# Design review: a minibinder for an Oxalobacter formigenes DsrE/DsrF-like protein

Target, a DsrE/DsrF-like family protein from Oxalobacter formigenes (possibly one domain of it): MKVLIIFNREPYDMTDVSWNGLRLARTLLKNGHDIRIFLMNDAVDMARDVCKPPQGYDQDLVKMLKELIADGATVRVCGTCMARCGIHANQPYFDGAEKSTMQALSEWVIDSDKVLTF

Starting binder, 74 residues: GKRNRRRLRREGFRLVEKWFGSSPVLDAAMRMLVQFYVDIYGDDKSASPEMIFLRAARKLKEKRPGVDISGIRV

Folding the sequences together gives this model.
Amino acid sequence: MKVLIIFNREPYDMTDVSWNGLRLARTLLKNGHDIRIFLMNDAVDMARDVCKPPQGYDQDLVKMLKELIADGATVRVCGTCMARCGIHANQPYFDGAEKSTMQALSEWVIDSDKVLTF
Amino acid sequence: GKRNRRRLRREGFRLVEKWFGSSPVLDAAMRMLVQFYVDIYGDDKSASPEMIFLRAARKLKEKRPGVDISGIRV
């Protein structure tokens, strides 16, 4: 199945929401599904190498996202949100995260079998 | 790096003192939040202490909805 997962939250927001979203993405990928990840709002920081886990948090979400990419997940980042959201506008995405648009997200929503938001 | 994290923390704490120093409870909460964001973004040399402080203030409002942050100017 084609599964679209949209992340909205700060990567490290004192909850496990983003971590559990990535855990679900890992499990679905492992079960042979086509995994599509779209980062928007403050979640755009998850595509940046400078975003690191805070002291006391034992999960590195950027590392998890990179591992998903290496294993075949497609990751796109809202270009408008890079300019408006996250802690620092205009910082580059790491290799493997593709700059994208609301038009491309719209097409992904229509083409996917499941759409989930975190 | 260590220098950037120290800079962000020092300047962020100055802003906490300025805007929340009259309330020991809010001052302490804001210092914890500033440190939290410094931990996350301390390697980003383009991150400003003002943005760190404003992000901490936004988080404070989320946790304590009765707090008024609308007058903050940085």

The site lies mostly on target loops: E10 to M14, the stretch around V50 to Q55, and G86 to Q91. The target's helical D42 and D45 add negative charge. The binder meets this surface with helix 2, helix 3 and the loop between them.

Every structure and outcome here is a computed prediction, with no lab measurement behind it. Each variant is compared with the parent, the best design up to that point.

## 1. M51->D

Once M51->D is made, the predicted interaction with the target is undermined. In the parent, M51 on binder helix 3 rests against target I87. The variant cannot be placed reliably, so its contacts are unknown. Aspartate is short and charged, probably a poor substitute for methionine beside a hydrocarbon side chain.

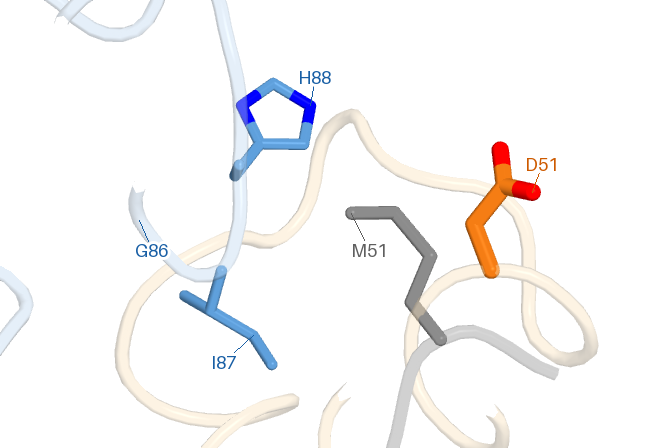
M51->D overlaid on the parent's pose near target G86, I87 and H88, with the old side chain gray, the new one orange and target residues blue. These views use one predicted model apiece and draw its polar contacts as dashes; the text goes by what most predictions agree on, which may be fewer bonds.

## 2. R55->L

Assuming the binder acquires R55->L, the complex is expected to be less stable. R55, on helix 3, forms a salt bridge with target E10, hydrogen-bonds to the backbone of target G86 and lies against target I87. Leucine could offer nonpolar contact but neither polar interaction, which may be why no dependable binding arrangement emerges.

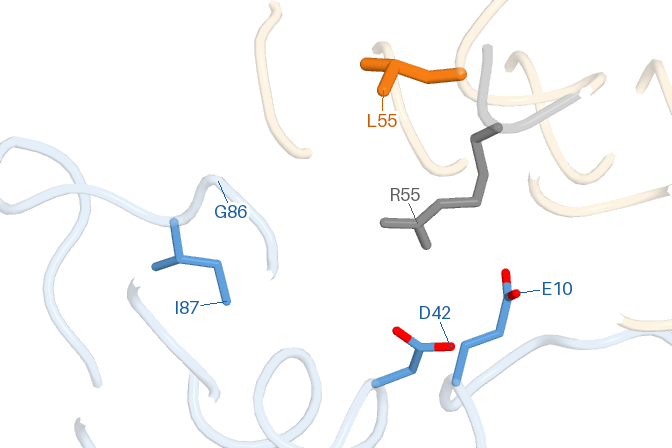
R55->L with target E10, D42, G86 and I87.

## 3. R55->V

I'd call R55->V a predicted loser for binding the target. Valine has neither the charge to pair with target E10 nor a side-chain donor for the target's G86 backbone, and its branched shape suits helices poorly. The variant's position on the target is uncertain. Since helix-friendly leucine also loses, the missing arginine chemistry is the likelier cause.

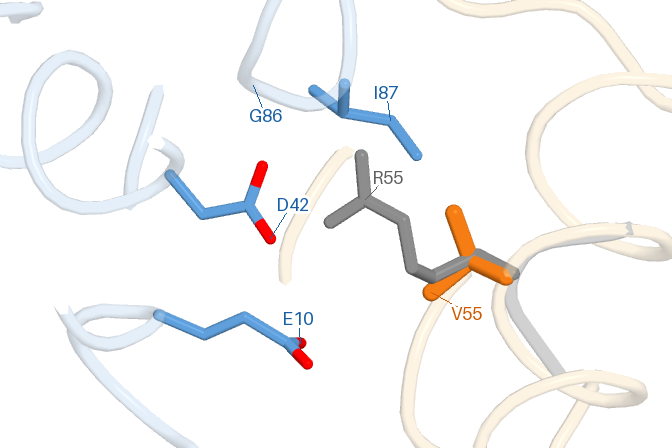
R55->V overlaid on the parent's pose, with target E10, D42, G86 and I87.

## 4. L33->A

Bearing L33->A, the binder is predicted to bind less strongly. L33, on helix 2, makes a hydrophobic contact with target M14. Alanine's methyl group probably cannot span that gap, though the variant's docking is too uncertain to confirm it.

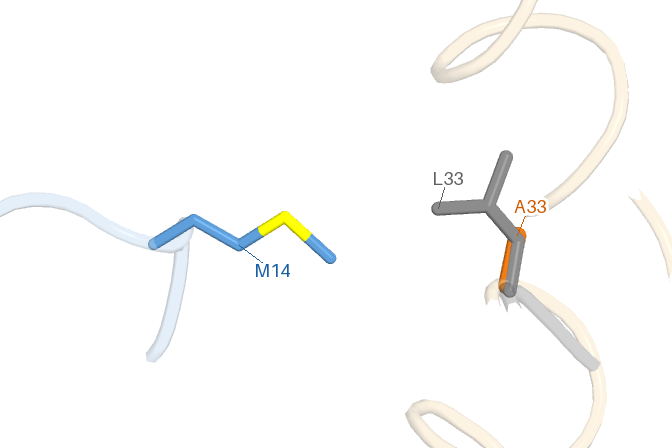
L33->A overlaid on the parent's pose, beside target M14.

## 5. A47->G

Where A47->G is made, computed affinity slips. A47 sits in the binder's connecting loop without any steady target contact, and the variant has no well-defined placement, so contacts do not explain the result. Glycine may loosen a loop whose neighboring residues do touch the target.

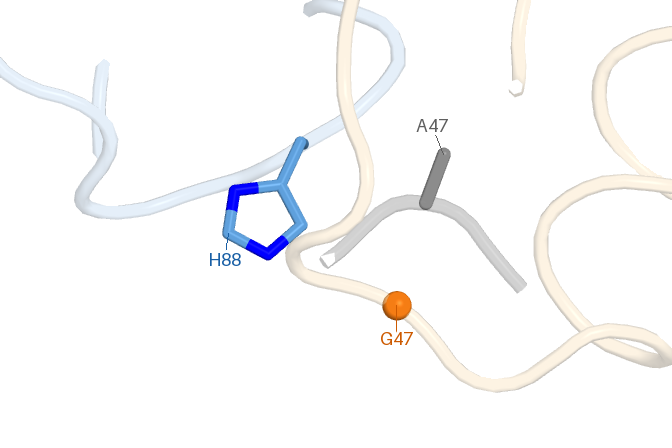
A47->G overlaid on the parent's pose, near target H88.

## 6. F36->L

Checked in silico, F36->L looks like a downgrade. The F36 ring projects from helix 2 against target Y12, M14 and P54. Leucine stays hydrophobic but gives up the broad, flat face that suits tyrosine and proline rings. The prediction settles on no clear complex, and I suspect leucine underfills this patch.

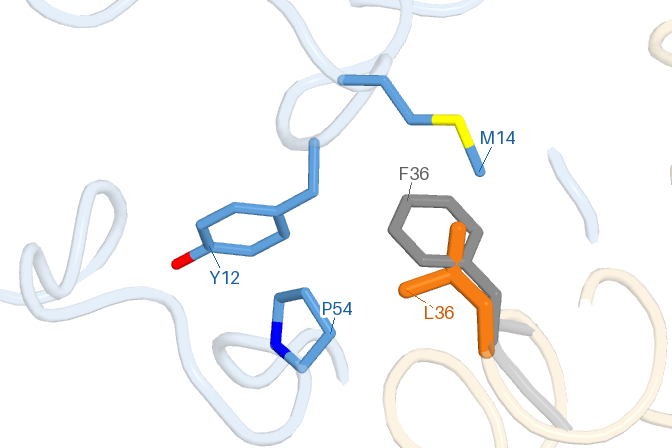
F36->L overlaid on the parent's pose, among target Y12, M14 and P54.

## 7. R55->G

Once R55->G is made, the modelled interaction is weakened. Glycine removes the side chain that reaches target E10, G86 and I87, and it tends to destabilize helices. Either could contribute, and no trustworthy bound structure is available to separate them.

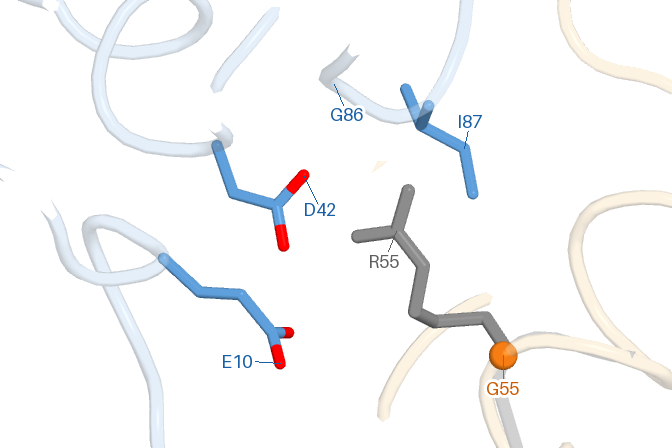
R55->G overlaid on the parent's pose, with target E10, D42, G86 and I87.

## 8. I52->M

With I52->M, the complex is predicted to be less stable. I52, on helix 3, only grazes target I87, and the methionine variant's placement is unresolved. So light a contact hardly explains the loss. Isoleucine's shape may instead matter for the binder's own packing.

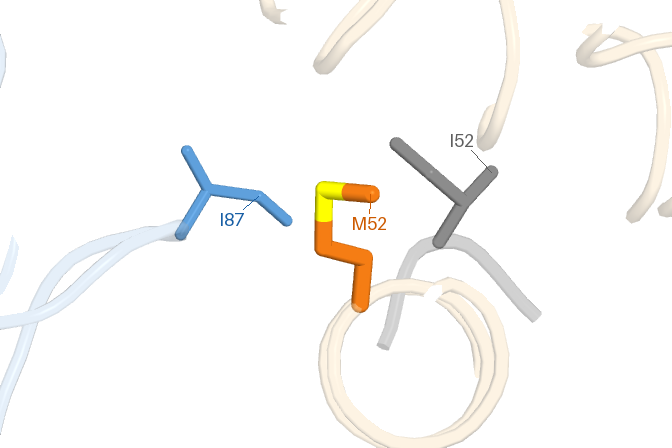
I52->M overlaid on the parent's pose, beside target I87.

## 9. Y41->L

I'd call Y41->L a loser for predicted binding. Y41, on helix 2, hydrogen-bonds to target D45 and nestles against target D45, C51 and I87. Tyrosine suits this mixed pocket, with a ring for the nonpolar walls and a hydroxyl for the acid. Leucine drops both and yields no reliable complex, so their separate worth is unknown.

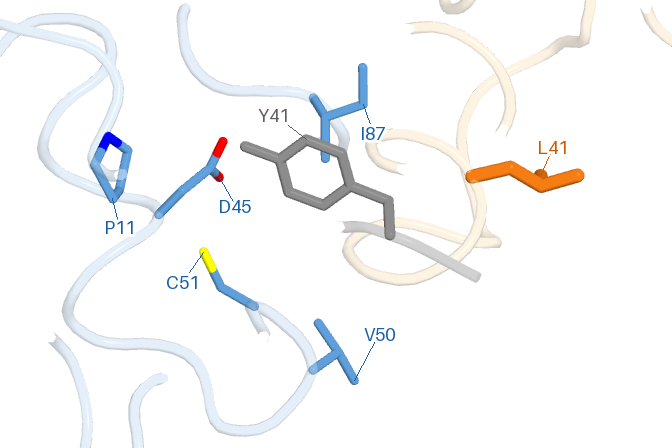
Y41->L overlaid on the parent's pose, among target P11, D45, V50, C51 and I87.

## 10. R55->Y

Bearing R55->Y, the binder is expected to hold the target less tightly. Tyrosine is large and can donate a hydrogen bond, but it cannot replace the salt bridge to target E10. Its bound arrangement is also uncertain. Leucine, valine, glycine and tyrosine differ widely in size yet all lack positive charge, which suggests that this acidic spot needs arginine's charge and reach.

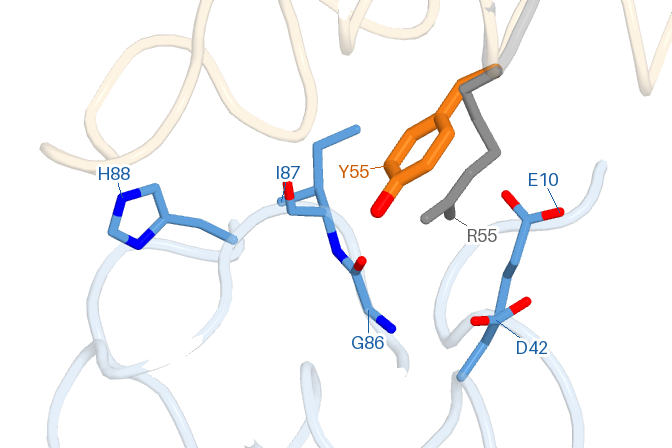
R55->Y overlaid on the parent's pose, with target E10, D42, G86, I87 and H88.

## 11. M51->I

Where M51->I is made, predicted affinity falls. Isoleucine keeps the nonpolar character that M51 presents to target I87, yet the variant cannot be positioned with confidence. Hydrophobicity alone therefore seems insufficient. Both isoleucine and aspartate lack methionine's long, flexible chain, which may be what fits here.

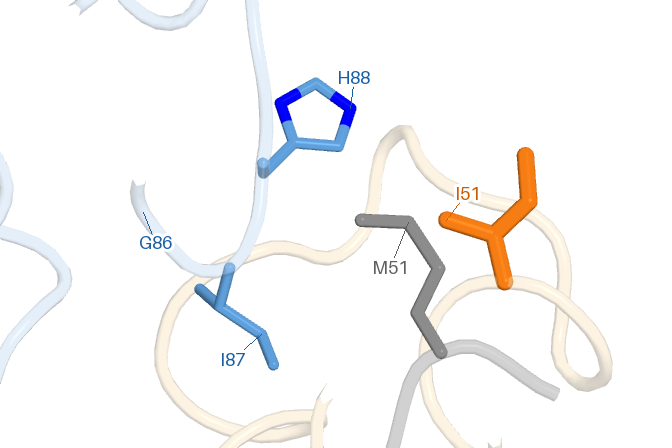
M51->I overlaid on the parent's pose, near target G86, I87 and H88.

## 12. F36->W

Checked in silico, F36->W looks like a major upgrade. Tryptophan keeps phenylalanine's contacts with target Y12, M14 and P54 and adds a hydrogen bond to the Y12 backbone, for which its ring NH is the natural donor. Elsewhere, binder K59 gains a hydrogen bond to the backbone of target D13, while binder S46 loses its bond to target Q91.

Read alongside leucine, this suggests that the patch rewards a broad aromatic surface, especially one that can also satisfy an exposed backbone group. This variant becomes the parent.

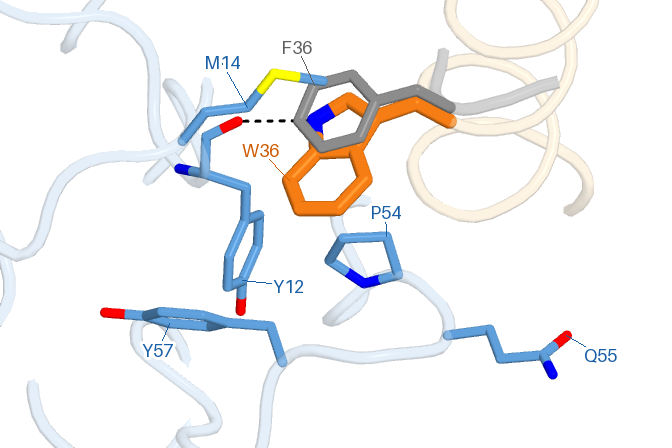
F36->W among target Y12, M14, P54, Q55 and Y57.

## 13. K59->T

Once K59->T is made, the predicted interaction is severely undermined. In the W36 parent, K59 reaches from helix 3 to form a salt bridge with target E10 and a hydrogen bond to the target's D13 backbone. Threonine is neutral and probably too short to reach either, and the variant has no credible docked arrangement. As at binder position 55, a long, positive side chain appears to matter.

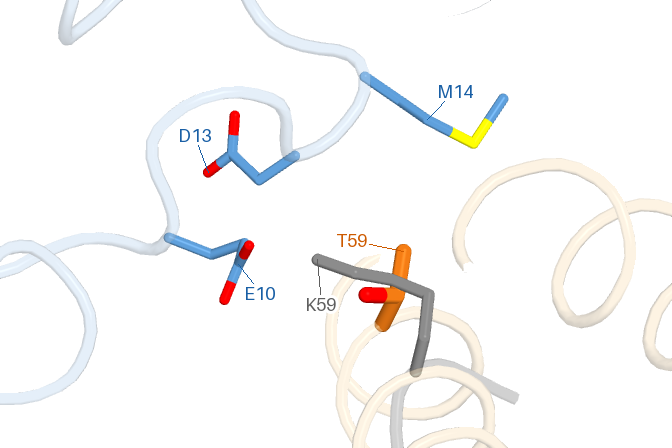
K59->T with target E10, D13 and M14.

## 14. A47->V

Assuming the binder acquires A47->V, the modelled complex is more stable. In the current parent, A47 only brushes target I87 and A89, whereas valine settles properly against I87. Binder S46 also regains its hydrogen bond to target Q91, although binder E62 now lies near the like-charged target E10.

Glycine loses here and valine gains, consistent with added nonpolar bulk filling a gap or steadying the loop. V47 is carried forward with W36.

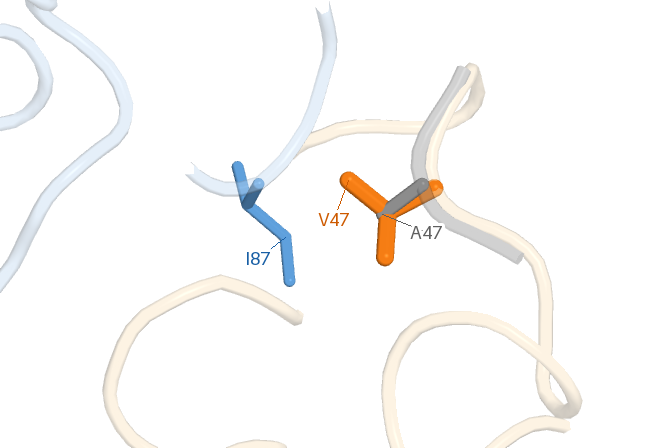
A47->V beside target I87.

## 15. M51->D

I'd call M51->D a heavy loser for predicted binding in the W36 + V47 parent. M51 now leans on target H88, and the aspartate variant again has no dependable placement. The gains elsewhere do not make this swap tolerable, which supports the idea that the target's I87 and H88 loop prefers a long, nonpolar neighbor here.

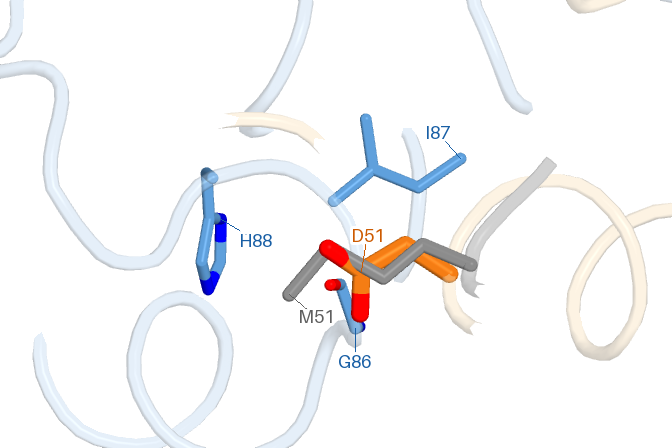
M51->D near target G86, I87 and H88.

## 16. S46->Y

Bearing S46->Y, the binder is predicted to bind more strongly. S46, in the connecting loop, touches target H88 and hydrogen-bonds to target Q91. Tyrosine gives up that bond but spreads across target H88, N90 and Q91. The like-charge approach of binder E62 to target E10 also disappears. Broader coverage plausibly outweighs the lost bond, though relief of that repulsion may contribute. Y46 is kept.

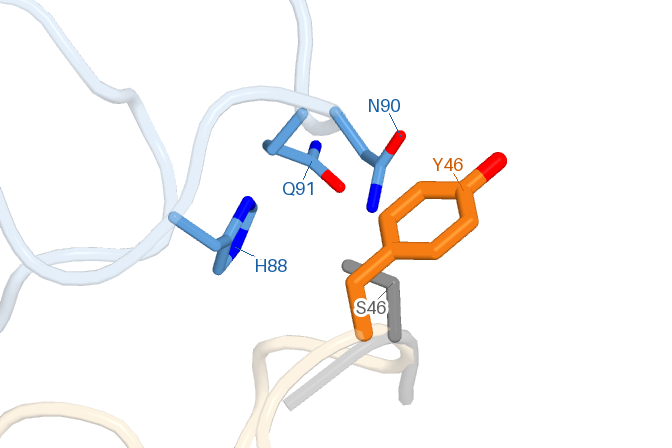
S46->Y with target H88, N90 and Q91.

## The resulting design

The best design overall carries F36->W + S46->Y + A47->V. Its predicted binding is far better than that of the starting binder, and its interface is modelled with confidence.

Final sequence: GKRNRRRLRREGFRLVEKWFGSSPVLDAAMRMLVQWYVDIYGDDKYVSPEMIFLRAARKLKEKRPGVDISGIRV

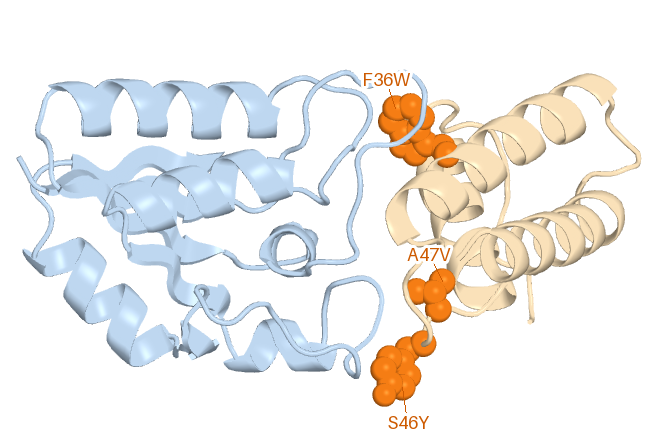
The whole final complex, with the target pale blue, the binder pale orange and the side chains that differ from the start as orange spheres.

## What this target wants

On binder helix 2, the predictions favor a large aromatic at position 36 against target Y12, M14 and P54. Tryptophan is the best of those tried and also bonds to the Y12 backbone. They favor keeping L33 beside target M14, and Y41 where it can reach target D45 and I87.

On helix 3, they favor long, positive side chains facing the target's acids. In the final model, binder R55 and R58 pair with target E10 and D42, while binder K59 engages target E10 and the D13 backbone. Binder M51, against target I87 and H88, and its neighbor I52 are best retained on this evidence.

In the connecting loop, the predictions favor more surface: valine at binder position 47 against target I87, and tyrosine at 46 across target H88, N90 and Q91. Binder Y37, D39, I40, D43, D44, R58 and K63 also contact the target but are never varied, so their best identities remain open.

The predictions disfavor removing the positive charge at binder positions 55 or 59, trading the aromatics at 36 or 41 for leucine, trimming 33 to alanine, putting glycine at 47, and placing aspartate or isoleucine at 51.